# Fitting an antibody to the sheet and loops of mercuric reductase

The surface covered by this antibody Fv was a patch of β-strands and neighbouring loops on mercuric reductase, the bacterial enzyme that detoxifies mercury ions. It mixed acidic and basic side chains with several nonpolar ones.

Target sequence, from Pseudomonadota: MKTTTFKIEGMNCDACANTIRKLVEKEPGVRMAEVSFDERSARVLYDPQSIEEERLVDTIQKPGFRVVARG

Starting Fv: VH: EVQLVESGGGLVQPGGSLKLSCAASGFTSNSKRMNWVRQAPGKGLEWVARIVLMFGLPDTYYADSVKDRFTISRDDSKNTAYLQMNNLKTEDTAVYYCARGLVGRGIPFEYWGQGTLVTVSS VL: QTVVTQEPSLTVSPGGTVTLTCGSSTGAVTTFDHANWVQQKPGQAPRGLIGSTNNKASGTPARFSGSLLGGKAALTLSGVQPEDEAEYYCLLDVSDLWVFGGGTKLTVL

Computed backbone of the complex, before any changes:
């Protein structure tokens, strides 16, 4: 299992954070996610053999948010 | 209704240590984020440290002026944050404030305590 | 080593309009800098007015607004009251580190 924190721009409220959390947690290989509007970030726990980090970025960006950093 | 109370300040000699506490009450939800900010006598505000908890795991951030000497921590069961200050210097003399916001507002410095004075002097 | 710059002092008449600015040494201020504004009256603890460029804290009077203006964060007071005489600090999020400006002393005459 691996944890990655994504810095996300374009969130305007908690509803945006909840949308991102739901989309990311639906991905096969994701165990859980916490998304914070206040920190403009998402921390995702996932199996790197089942899903790649770039797939998580694509999932976050699909509704129109922008990933500006990862770590 | 919401209240932040700092404590643990006092007089200490250079090279000494102090541990500050920030007790929170009256919040309807626990914030997992908190900042320490200090103000030297007659001077402006200076950010000191930040803690963020996600999945119960802390991320900590420090101003360069205090890095490796200060440690921020949090005890969620007590709704209290701490600032361990080691190897104190005269330039650390200040009123120390804790500051935090409500979850989901994007205003991390909305609420402040009244501050606790730390004096580092021979 | 980012420096955040504010006007050291400004004067405004009661009922007037004033805009305080907050610049960054590293470039134009954008929404990614997450500008905050904090008010401190003499002998008092600070209070938050604005976060995330233009989000008002619950106790912030309607006459205060936050924006981006000319590559800087801006705090505009419309219809200034005598009780607005205070020091105003801006701060920017620079790579997960907060940086305060030097503060603007607002005098209401």
């Amino acid at each position: 299992m691996k944890t990655t924190t994504f810095k996300i721009e374009g969130m305007n409220c908690d509803a945006c954070a909840n949308t991102i959390r739901k989309l990311v947690e639906k991905e096969p290989g994701v165990r859980m996610a916490e998304v914070s509007f206040d920190e403009r970030s998402a921390r995702v726990l996932y199996d790197p053999q089942s899903i790649e980090e770039e797939r998580l970025v694509d999932t976050i960006q699909k509704p129109g948010f922008r990933v500006v950093a990862r770590g | 209704e919401v209240q932040l109370v700092e404590s643990g300040g006092g007089l200490v000699q250079p090279g000494g240590s102090l541990k500050l506490s920030c007790a929170a009450s009256g919040f309807t939800s626990n914030s997992k984020r908190m900042n320490w900010v200090r103000q030297a006598p007659g001077k402006g505000l200076e950010w000191v440290a930040r803690i963020v908890l996600m999945f119960g795991l802390p991320d900590t951030y420090y101003a360069d002026s205090v890095k490796d000497r200060f440690t921020i921590s949090r005890d969620d069961s007590k709704n209290t944050a701490y600032l361990q200050m080691n190897n104190l210097k005269t330039e650390d003399t200040a009123v120390y404030y804790c500051a935090r916001g409500l979850v989901g507002r994007g205003i991390p410095f909305e609420y402040w305590g009244q501050g606790t004075l730390v004096t580092v002097s021979s | 080593q980012t420096v955040v710059t504010q006007e050291p002092s400004l004067t405004v008449s009661p009922g007037g309009t004033v805009t305080l600015t907050c610049g960054s040494s590293t470039g134009a201020v954008t929404t990614f800098d997450h500008a905050n504004w904090v008010q401190q009256k003499p002998g008092q603890a600070p209070r938050g007015l604005i976060g995330s460029t233009n989000n008002k804290a619950s106790g912030t009077p309607a006459r205060f607004s936050g924006s981006l203006l000319g590559g800087k964060a801006a705090l505009t007071l419309s219809g200034v009251q005598p009780e607005d005489e205070a020091e105003y600090y801006c701060l920017l999020d620079v790579s997960d580190l907060w940086v305060f400006g030097g503060g603007t002393k607002l005098t209401v005459l």

Structures and outcomes were computed, not measured, with each mutation judged by how a prediction model rated the interface.

Each step mutated the parent sequence, meaning the best design up to that point. Binder residues carry HC or LC for the heavy or light chain, and residues without a chain label belong to the target. Numbering runs sequentially along each chain.

## HC CDR2 and the surrounding loops

Step 1 combined HC M54→Q with LC F32→Y, and the variant underperformed the starting design in silico. Both mutations added polarity to nonpolar side chains. Neither design could be placed reliably on the target, so no contacts were available to explain the difference.

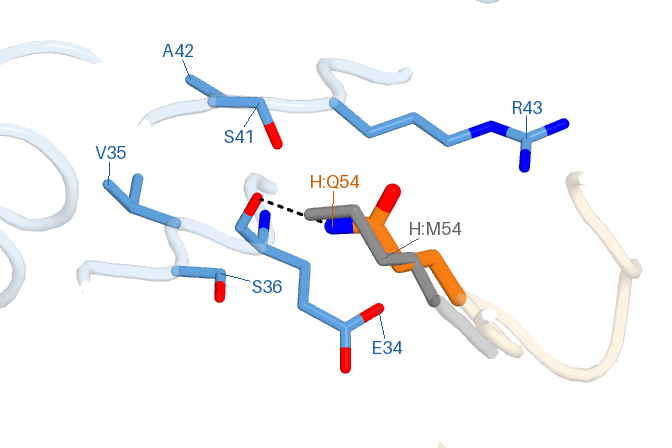
HC M54→Q near target E34, V35, S36 and R43, with the old side chain in gray, the new one in orange and target residues in blue. In every panel, a dashed line is a polar contact in that particular model; only those that persist from model to model count as bonds in the text.

Step 2 introduced HC R33→L and HC F55→L, and the modelled interaction got much stronger. The Fv now took up a well-defined position. HC L33 rested against target E39, while HC L55 nestled among M32, A33, E34, R43 and V44 and made a backbone hydrogen bond to E34.

Leucine may have fitted this stretch of sheet better than a rigid aromatic ring, since even charged residues offer nonpolar stems to pack against. The two mutations arrived together, however, so neither could claim the gain alone. Both entered the parent sequence.

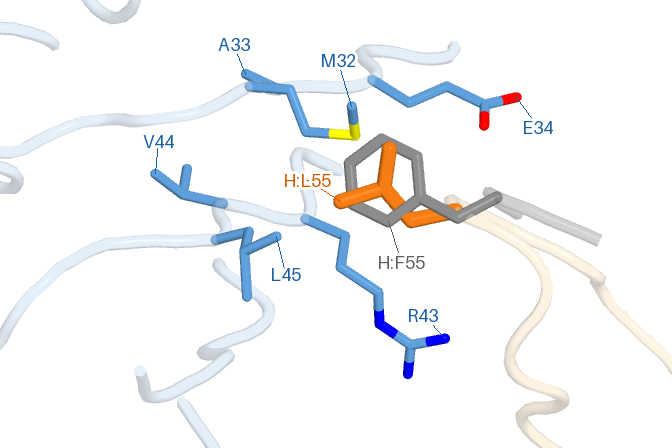
HC F55→L among target M32, A33, E34, R43, V44 and L45.

Step 3, HC L33→R with LC N55→R, was expected to reduce affinity. Where leucine had only packed on E39, HC R33 added salt bridges to E34 and E39 and a hydrogen bond to S36. LC R55 turned a glancing contact with F37 into packing and bonded to the N12 backbone.

Elsewhere, LC F32 reached V68, but HC R50 stopped packing on E39 and LC H34 lost its hydrogen bond to E9. The new salt bridges may not have repaid those losses and the cost of stripping water from charged groups. The parent sequence stayed.

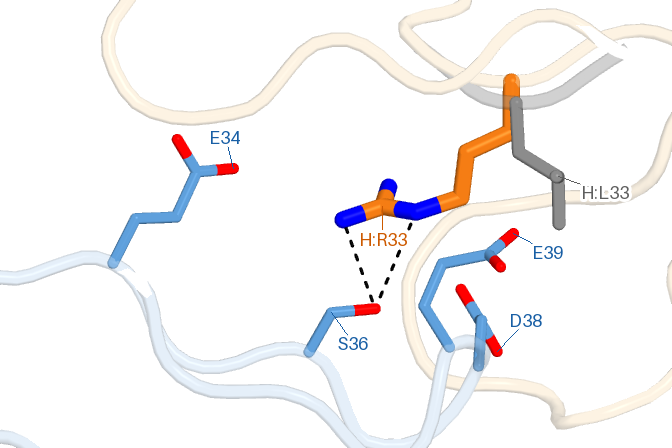
HC L33→R beside target E34, S36, D38 and E39.

## HC CDR3 and the target's loops

In step 4, HC R105→I weakened the modelled interaction. Arginine and isoleucine both hydrogen-bonded to target D38 through their backbone, so the contacts did not explain the drop. One possibility is that a β-branched, nonpolar residue suited the loop's shape or exposure less well.

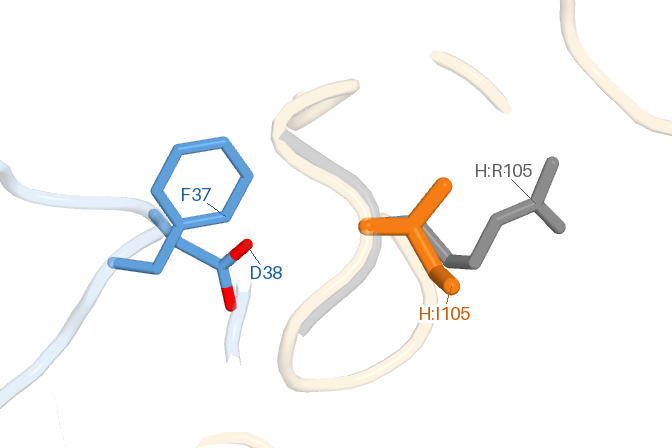
HC R105→I next to target F37 and D38.

Step 5 paired HC L57→E with HC R105→G and underperformed by a wide margin in silico. In the parent sequence, HC L57 lay against T3 and R43 and made a backbone hydrogen bond to R43, while the HC R105 backbone bonded to D38. The variant had no dependable placement. Losing a nonpolar contact, loosening CDR3 with another glycine, or both could have been responsible.

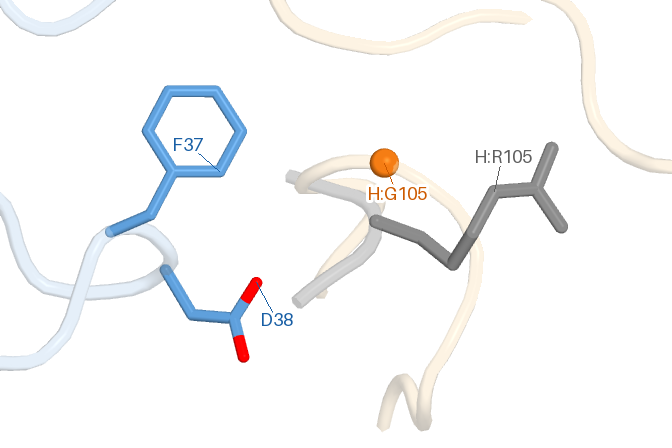
HC R105→G near target F37 and D38, with the variant laid onto the earlier design's pose.

Step 6 made the single mutation HC G104→K, which was predicted to lower affinity. Lysine kept glycine's backbone bond to D38 and added packing against D14, but HC L55 lost touch with A33. A side chain here may have strained the loop or nudged the Fv on the sheet. None of these CDR3 variants was kept.

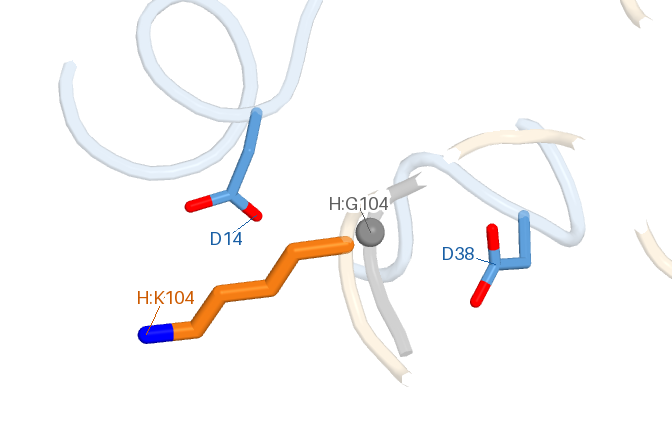
HC G104→K with target D14 and D38.

## The contact with the sheet

Step 7 brought HC L55→M together with LC F32→N and left the modelled interaction about as strong as before. Methionine occupied much the same site as leucine, touching L45 instead of V44 and retaining the backbone bond to E34. LC N32 still packed on E9 and added a hydrogen bond to the G10 backbone.

Meanwhile, HC L33 lost its packing on E39, and LC H34 its bond to E9. Gains and losses may have cancelled, and the parent sequence was retained.

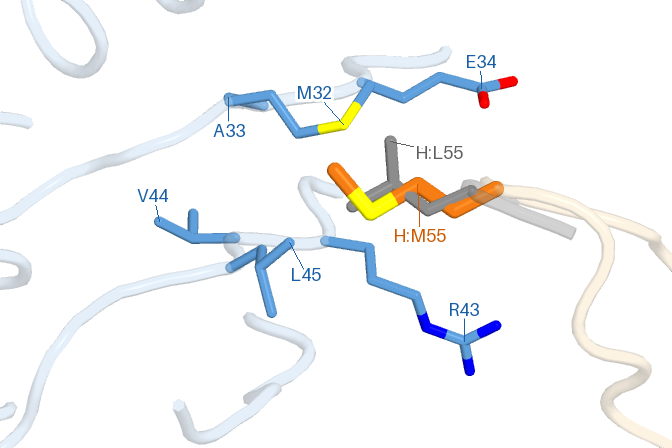
HC L55→M against target M32, A33, E34, R43, V44 and L45.

In step 8, HC L55→M came with HC G104→E, a combination expected to reduce affinity sharply. Methionine made the same contacts as in step 7. HC E104 replaced glycine's backbone bond with hydrogen bonds to S36 and the backbone of F37 and D38, but it also brought a negative charge close to the D38 carboxylate.

Since methionine had appeared in a neutral pair, that repulsion was the likelier cause, although this step did not isolate it. Both mutations were dropped.

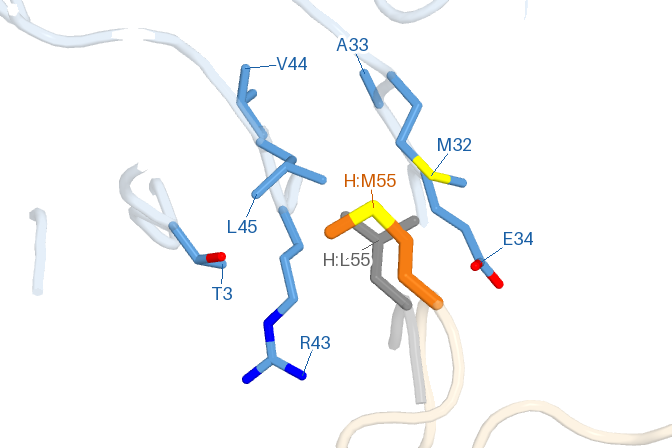
HC L55→M surrounded by target T3, M32, E34, R43 and L45.

## Around target D38 and E39

With LC H34→N and LC D93→R, step 9 outperformed the parent sequence in silico. LC H34 had bonded to E9 and packed on R40, whereas the smaller asparagine only brushed D38 and R40. LC D93 had made no lasting contact, but arginine there formed a salt bridge with E39. HC L33 eased away from that same glutamate.

Swapping a short acid for a long, positive side chain plausibly suited this acidic loop, though neither mutation was tested alone. Both were carried forward.

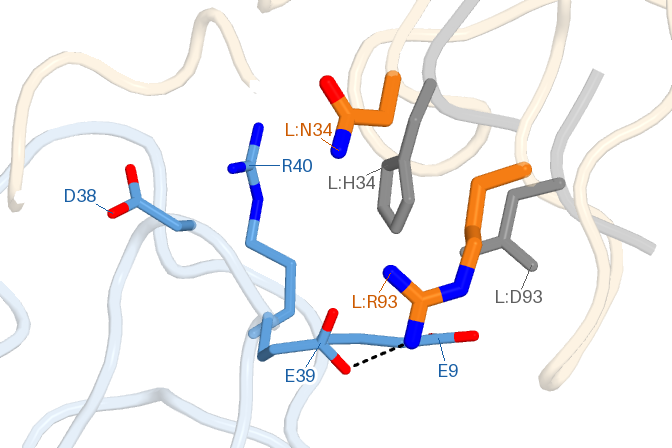
LC H34→N and LC D93→R with target E9, D38, E39 and R40.

After HC I107→Y in step 10, the modelled interaction became far weaker. Neither side chain did more than graze D38, and the main changes lay next door: HC G104, HC R105 and HC G106 all lost their backbone bonds to it.

Backbone NH groups in a turn can cradle a carboxylate, but only with the proper geometry, which the bulky ring probably disturbed. New packing of HC P108 on D38, and of LC F32 on M11 and N12, did not compensate.

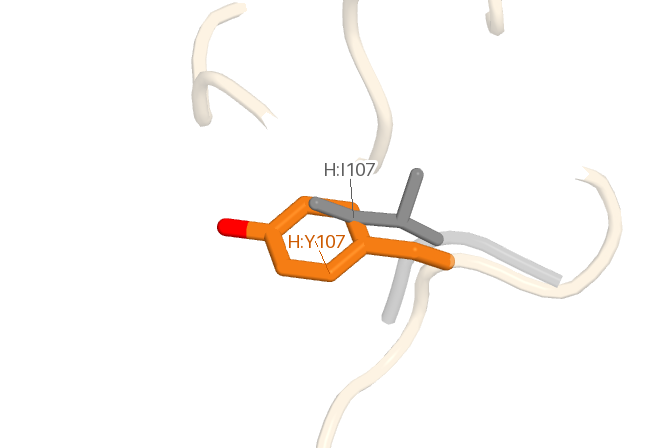
HC I107→Y, with the old binder laid onto the new pose and no target residue close enough to draw.

## Backbone contacts in HC CDR2 and CDR3

Step 11 combined HC L55→F and HC L57→E, and it fell far behind the parent sequence in silico. Phenylalanine kept most of leucine's contacts but missed V44. HC E57 made no persistent contact, giving up both packing and the backbone bond at R43. HC M54 also withdrew from V35 and S36, and HC R50 no longer packed on E39.

The pair seemed to loosen CDR2 as a whole. Placing a glutamate near a target arginine had not been enough to create a salt bridge.

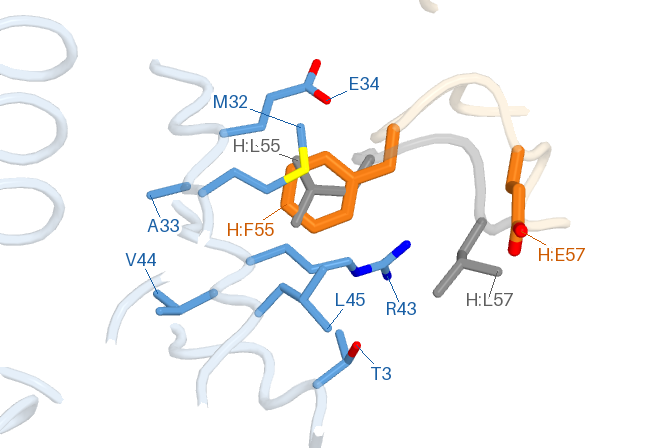
HC L55→F and HC L57→E near target T3, M32, E34, R43 and V44.

For step 12, HC L102→G with HC G106→R, a large loss of affinity was predicted. HC L102 had only skimmed D38, and glycine there made no stable contact. HC R106 formed a salt bridge with D14, but the backbone bonds from HC positions 104–106 to D38 disappeared. As in step 10, contacts gained elsewhere appeared to be a poor trade for that cradle.

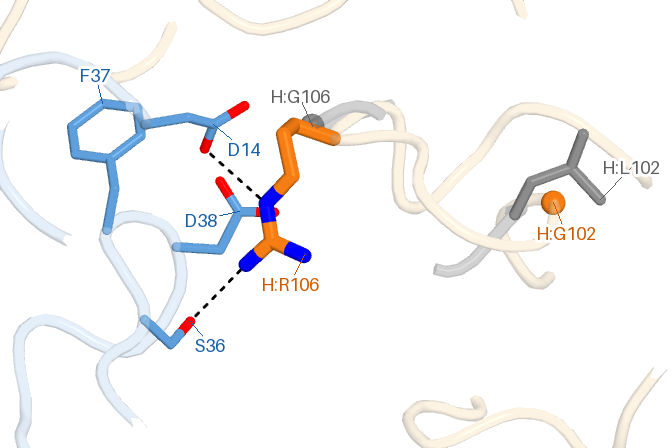
HC G106→R and HC L102→G near target D14, S36, F37 and D38, with the old binder laid onto the new pose.

## The rim near target N12, D14 and F37

Step 13, LC N55→K, made no appreciable difference in silico. Asparagine had scarcely reached F37, while the longer lysine lay against it and hydrogen-bonded to the N12 backbone. Arginine had made the same contacts in step 3. They may have been worth little more than the cost of immobilising a flexible side chain, and the mutation was not adopted.

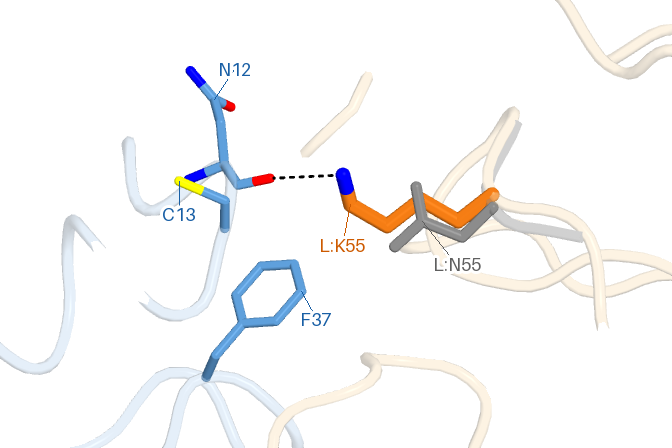
LC N55→K beside target N12, C13 and F37.

HC G106→N and LC F32→G, in step 14, greatly weakened the modelled interaction. HC N106 bonded to D14 and packed on D14 and D38, while LC G32 exchanged packing on E9 for a backbone bond to R40. LC N34 picked up a hydrogen bond to D38, but the CDR3 backbone bonds to that residue were lost again.

Both variants that replaced HC G106 shared this loss, suggesting that the turn needed glycine, although each carried a second mutation.

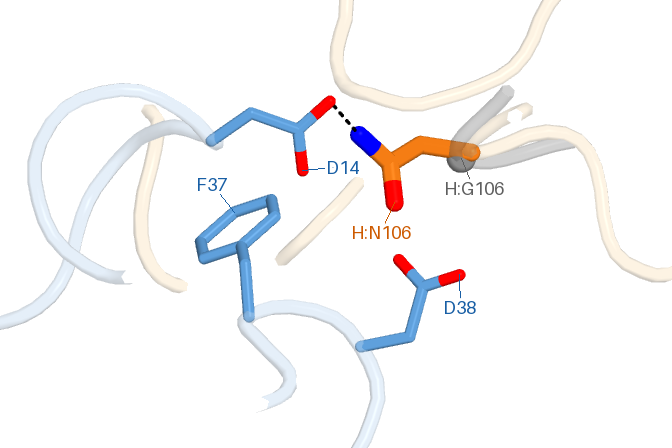
HC G106→N near target D14, F37 and D38, with the old binder laid onto the new pose.

## HC CDR2 and target R43

Step 15 introduced HC L33→K and HC M54→Y, and the variant underperformed heavily in silico. HC L33 had been only marginally in contact with D38 and E39. HC M54, by contrast, had fitted among E34, V35, S36, A42 and R43, with a backbone bond to R43.

The variant found no convincing position on the target. Tyrosine may have been too wide and stiff for methionine's niche, but the lysine could also have contributed.

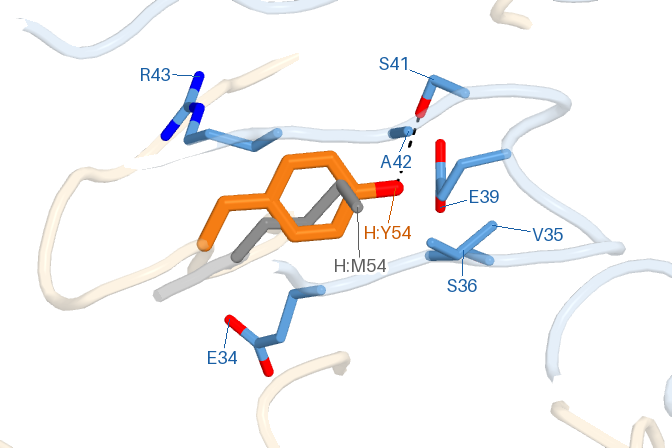
HC M54→Y among target E34, V35, S36, A42 and R43.

Step 16, HC R50→Y plus HC D59→N, was expected to cut affinity substantially. In the parent sequence, HC R50 formed a salt bridge with E39 and HC D59 formed one with R43. With both charges removed, the Fv's placement became uncertain. These complementary pairs probably helped align CDR2, though their separate contributions remained unknown.

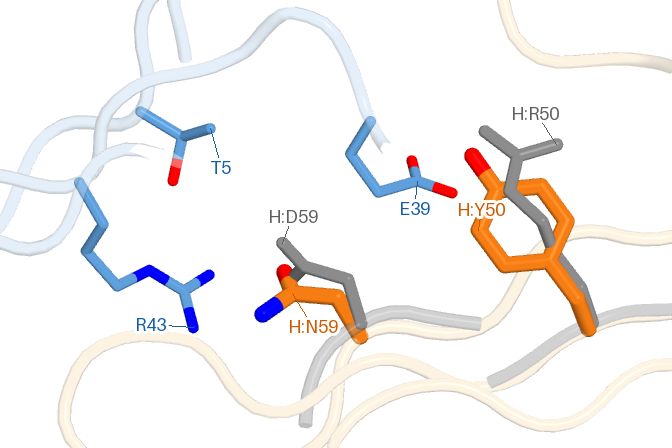
HC R50→Y and HC D59→N near target T5, E39 and R43, with the variant laid onto the earlier design's pose.

In step 17, HC L33→V and HC L57→S gave a much weaker modelled interaction. Valine packed on E39, which leucine had hardly reached. Serine preserved the backbone bond to R43 but lost leucine's packing against it.

These modest changes did not fully explain so large a drop. Still, every variant with a polar replacement for HC L57 had fared poorly, always alongside another mutation. The parent sequence remained the one from step 9.

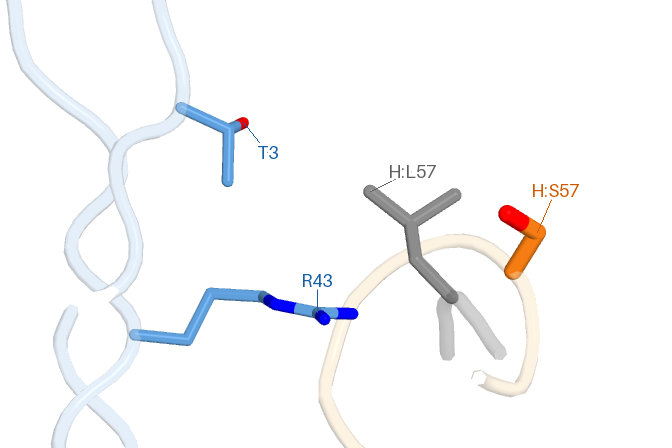
HC L57→S next to target T3 and R43.

## LC CDR1 and target E9

Step 18 made LC F32→N on its own, and it was expected to enhance affinity. Asparagine preserved the packing on E9 and added a hydrogen bond to the G10 backbone, which a phenyl ring cannot supply. A small amide seemed a better match for this polar surface.

The same mutation had been part of the neutral pair in step 7, where HC L55→M or the different parent sequence may have masked its benefit. This time it was kept.

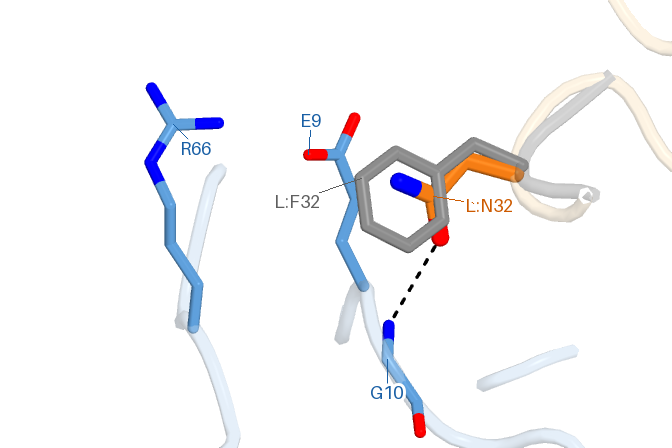
LC F32→N with target E9, G10 and R66.

## The whole interface

The best design overall came from step 18 and far outperformed the start in silico, with a confidently predicted interface. It carried HC R33→L, HC F55→L, LC F32→N, LC H34→N and LC D93→R.

Final Fv: VH: EVQLVESGGGLVQPGGSLKLSCAASGFTSNSKLMNWVRQAPGKGLEWVARIVLMLGLPDTYYADSVKDRFTISRDDSKNTAYLQMNNLKTEDTAVYYCARGLVGRGIPFEYWGQGTLVTVSS VL: QTVVTQEPSLTVSPGGTVTLTCGSSTGAVTTNDNANWVQQKPGQAPRGLIGSTNNKASGTPARFSGSLLGGKAALTLSGVQPEDEAEYYCLLRVSDLWVFGGGTKLTVL

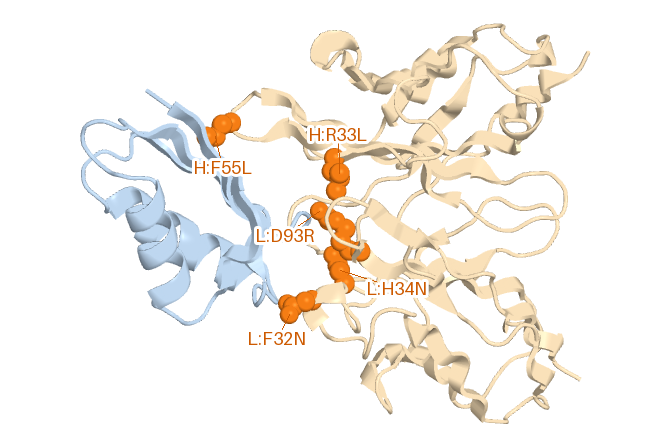
The final complex, with the target in pale blue, the binder in pale orange and side chains that differ from the start as orange spheres.

On the target's sheet, the predictions favored flexible or aliphatic nonpolar residues: methionine at HC 54 and leucine at HC 55 and HC 57, with their backbones bonded to E34 or R43. At D38, they favored the glycine–arginine–glycine turn at HC 104–106, which held the carboxylate through its backbone.

Around these anchors, the preferred design matched charges. HC R50 and LC R93 paired with E39, HC K32 with E34, HC D59 with R43, and LC D96 with K7. Small polar side chains completed the interface, with LC N32 bonding to the G10 backbone, LC T31 to N12 and LC S52 to R40.

The predictions disfavored variants with aromatic rings at HC 54, HC 55 or HC 107, polar residues at HC 57, positive charge at HC 33, or an acid beside D38, although most of that evidence came from paired mutations. They also consistently went against designs that gained new side-chain contacts while giving up the CDR3 backbone's hold on D38.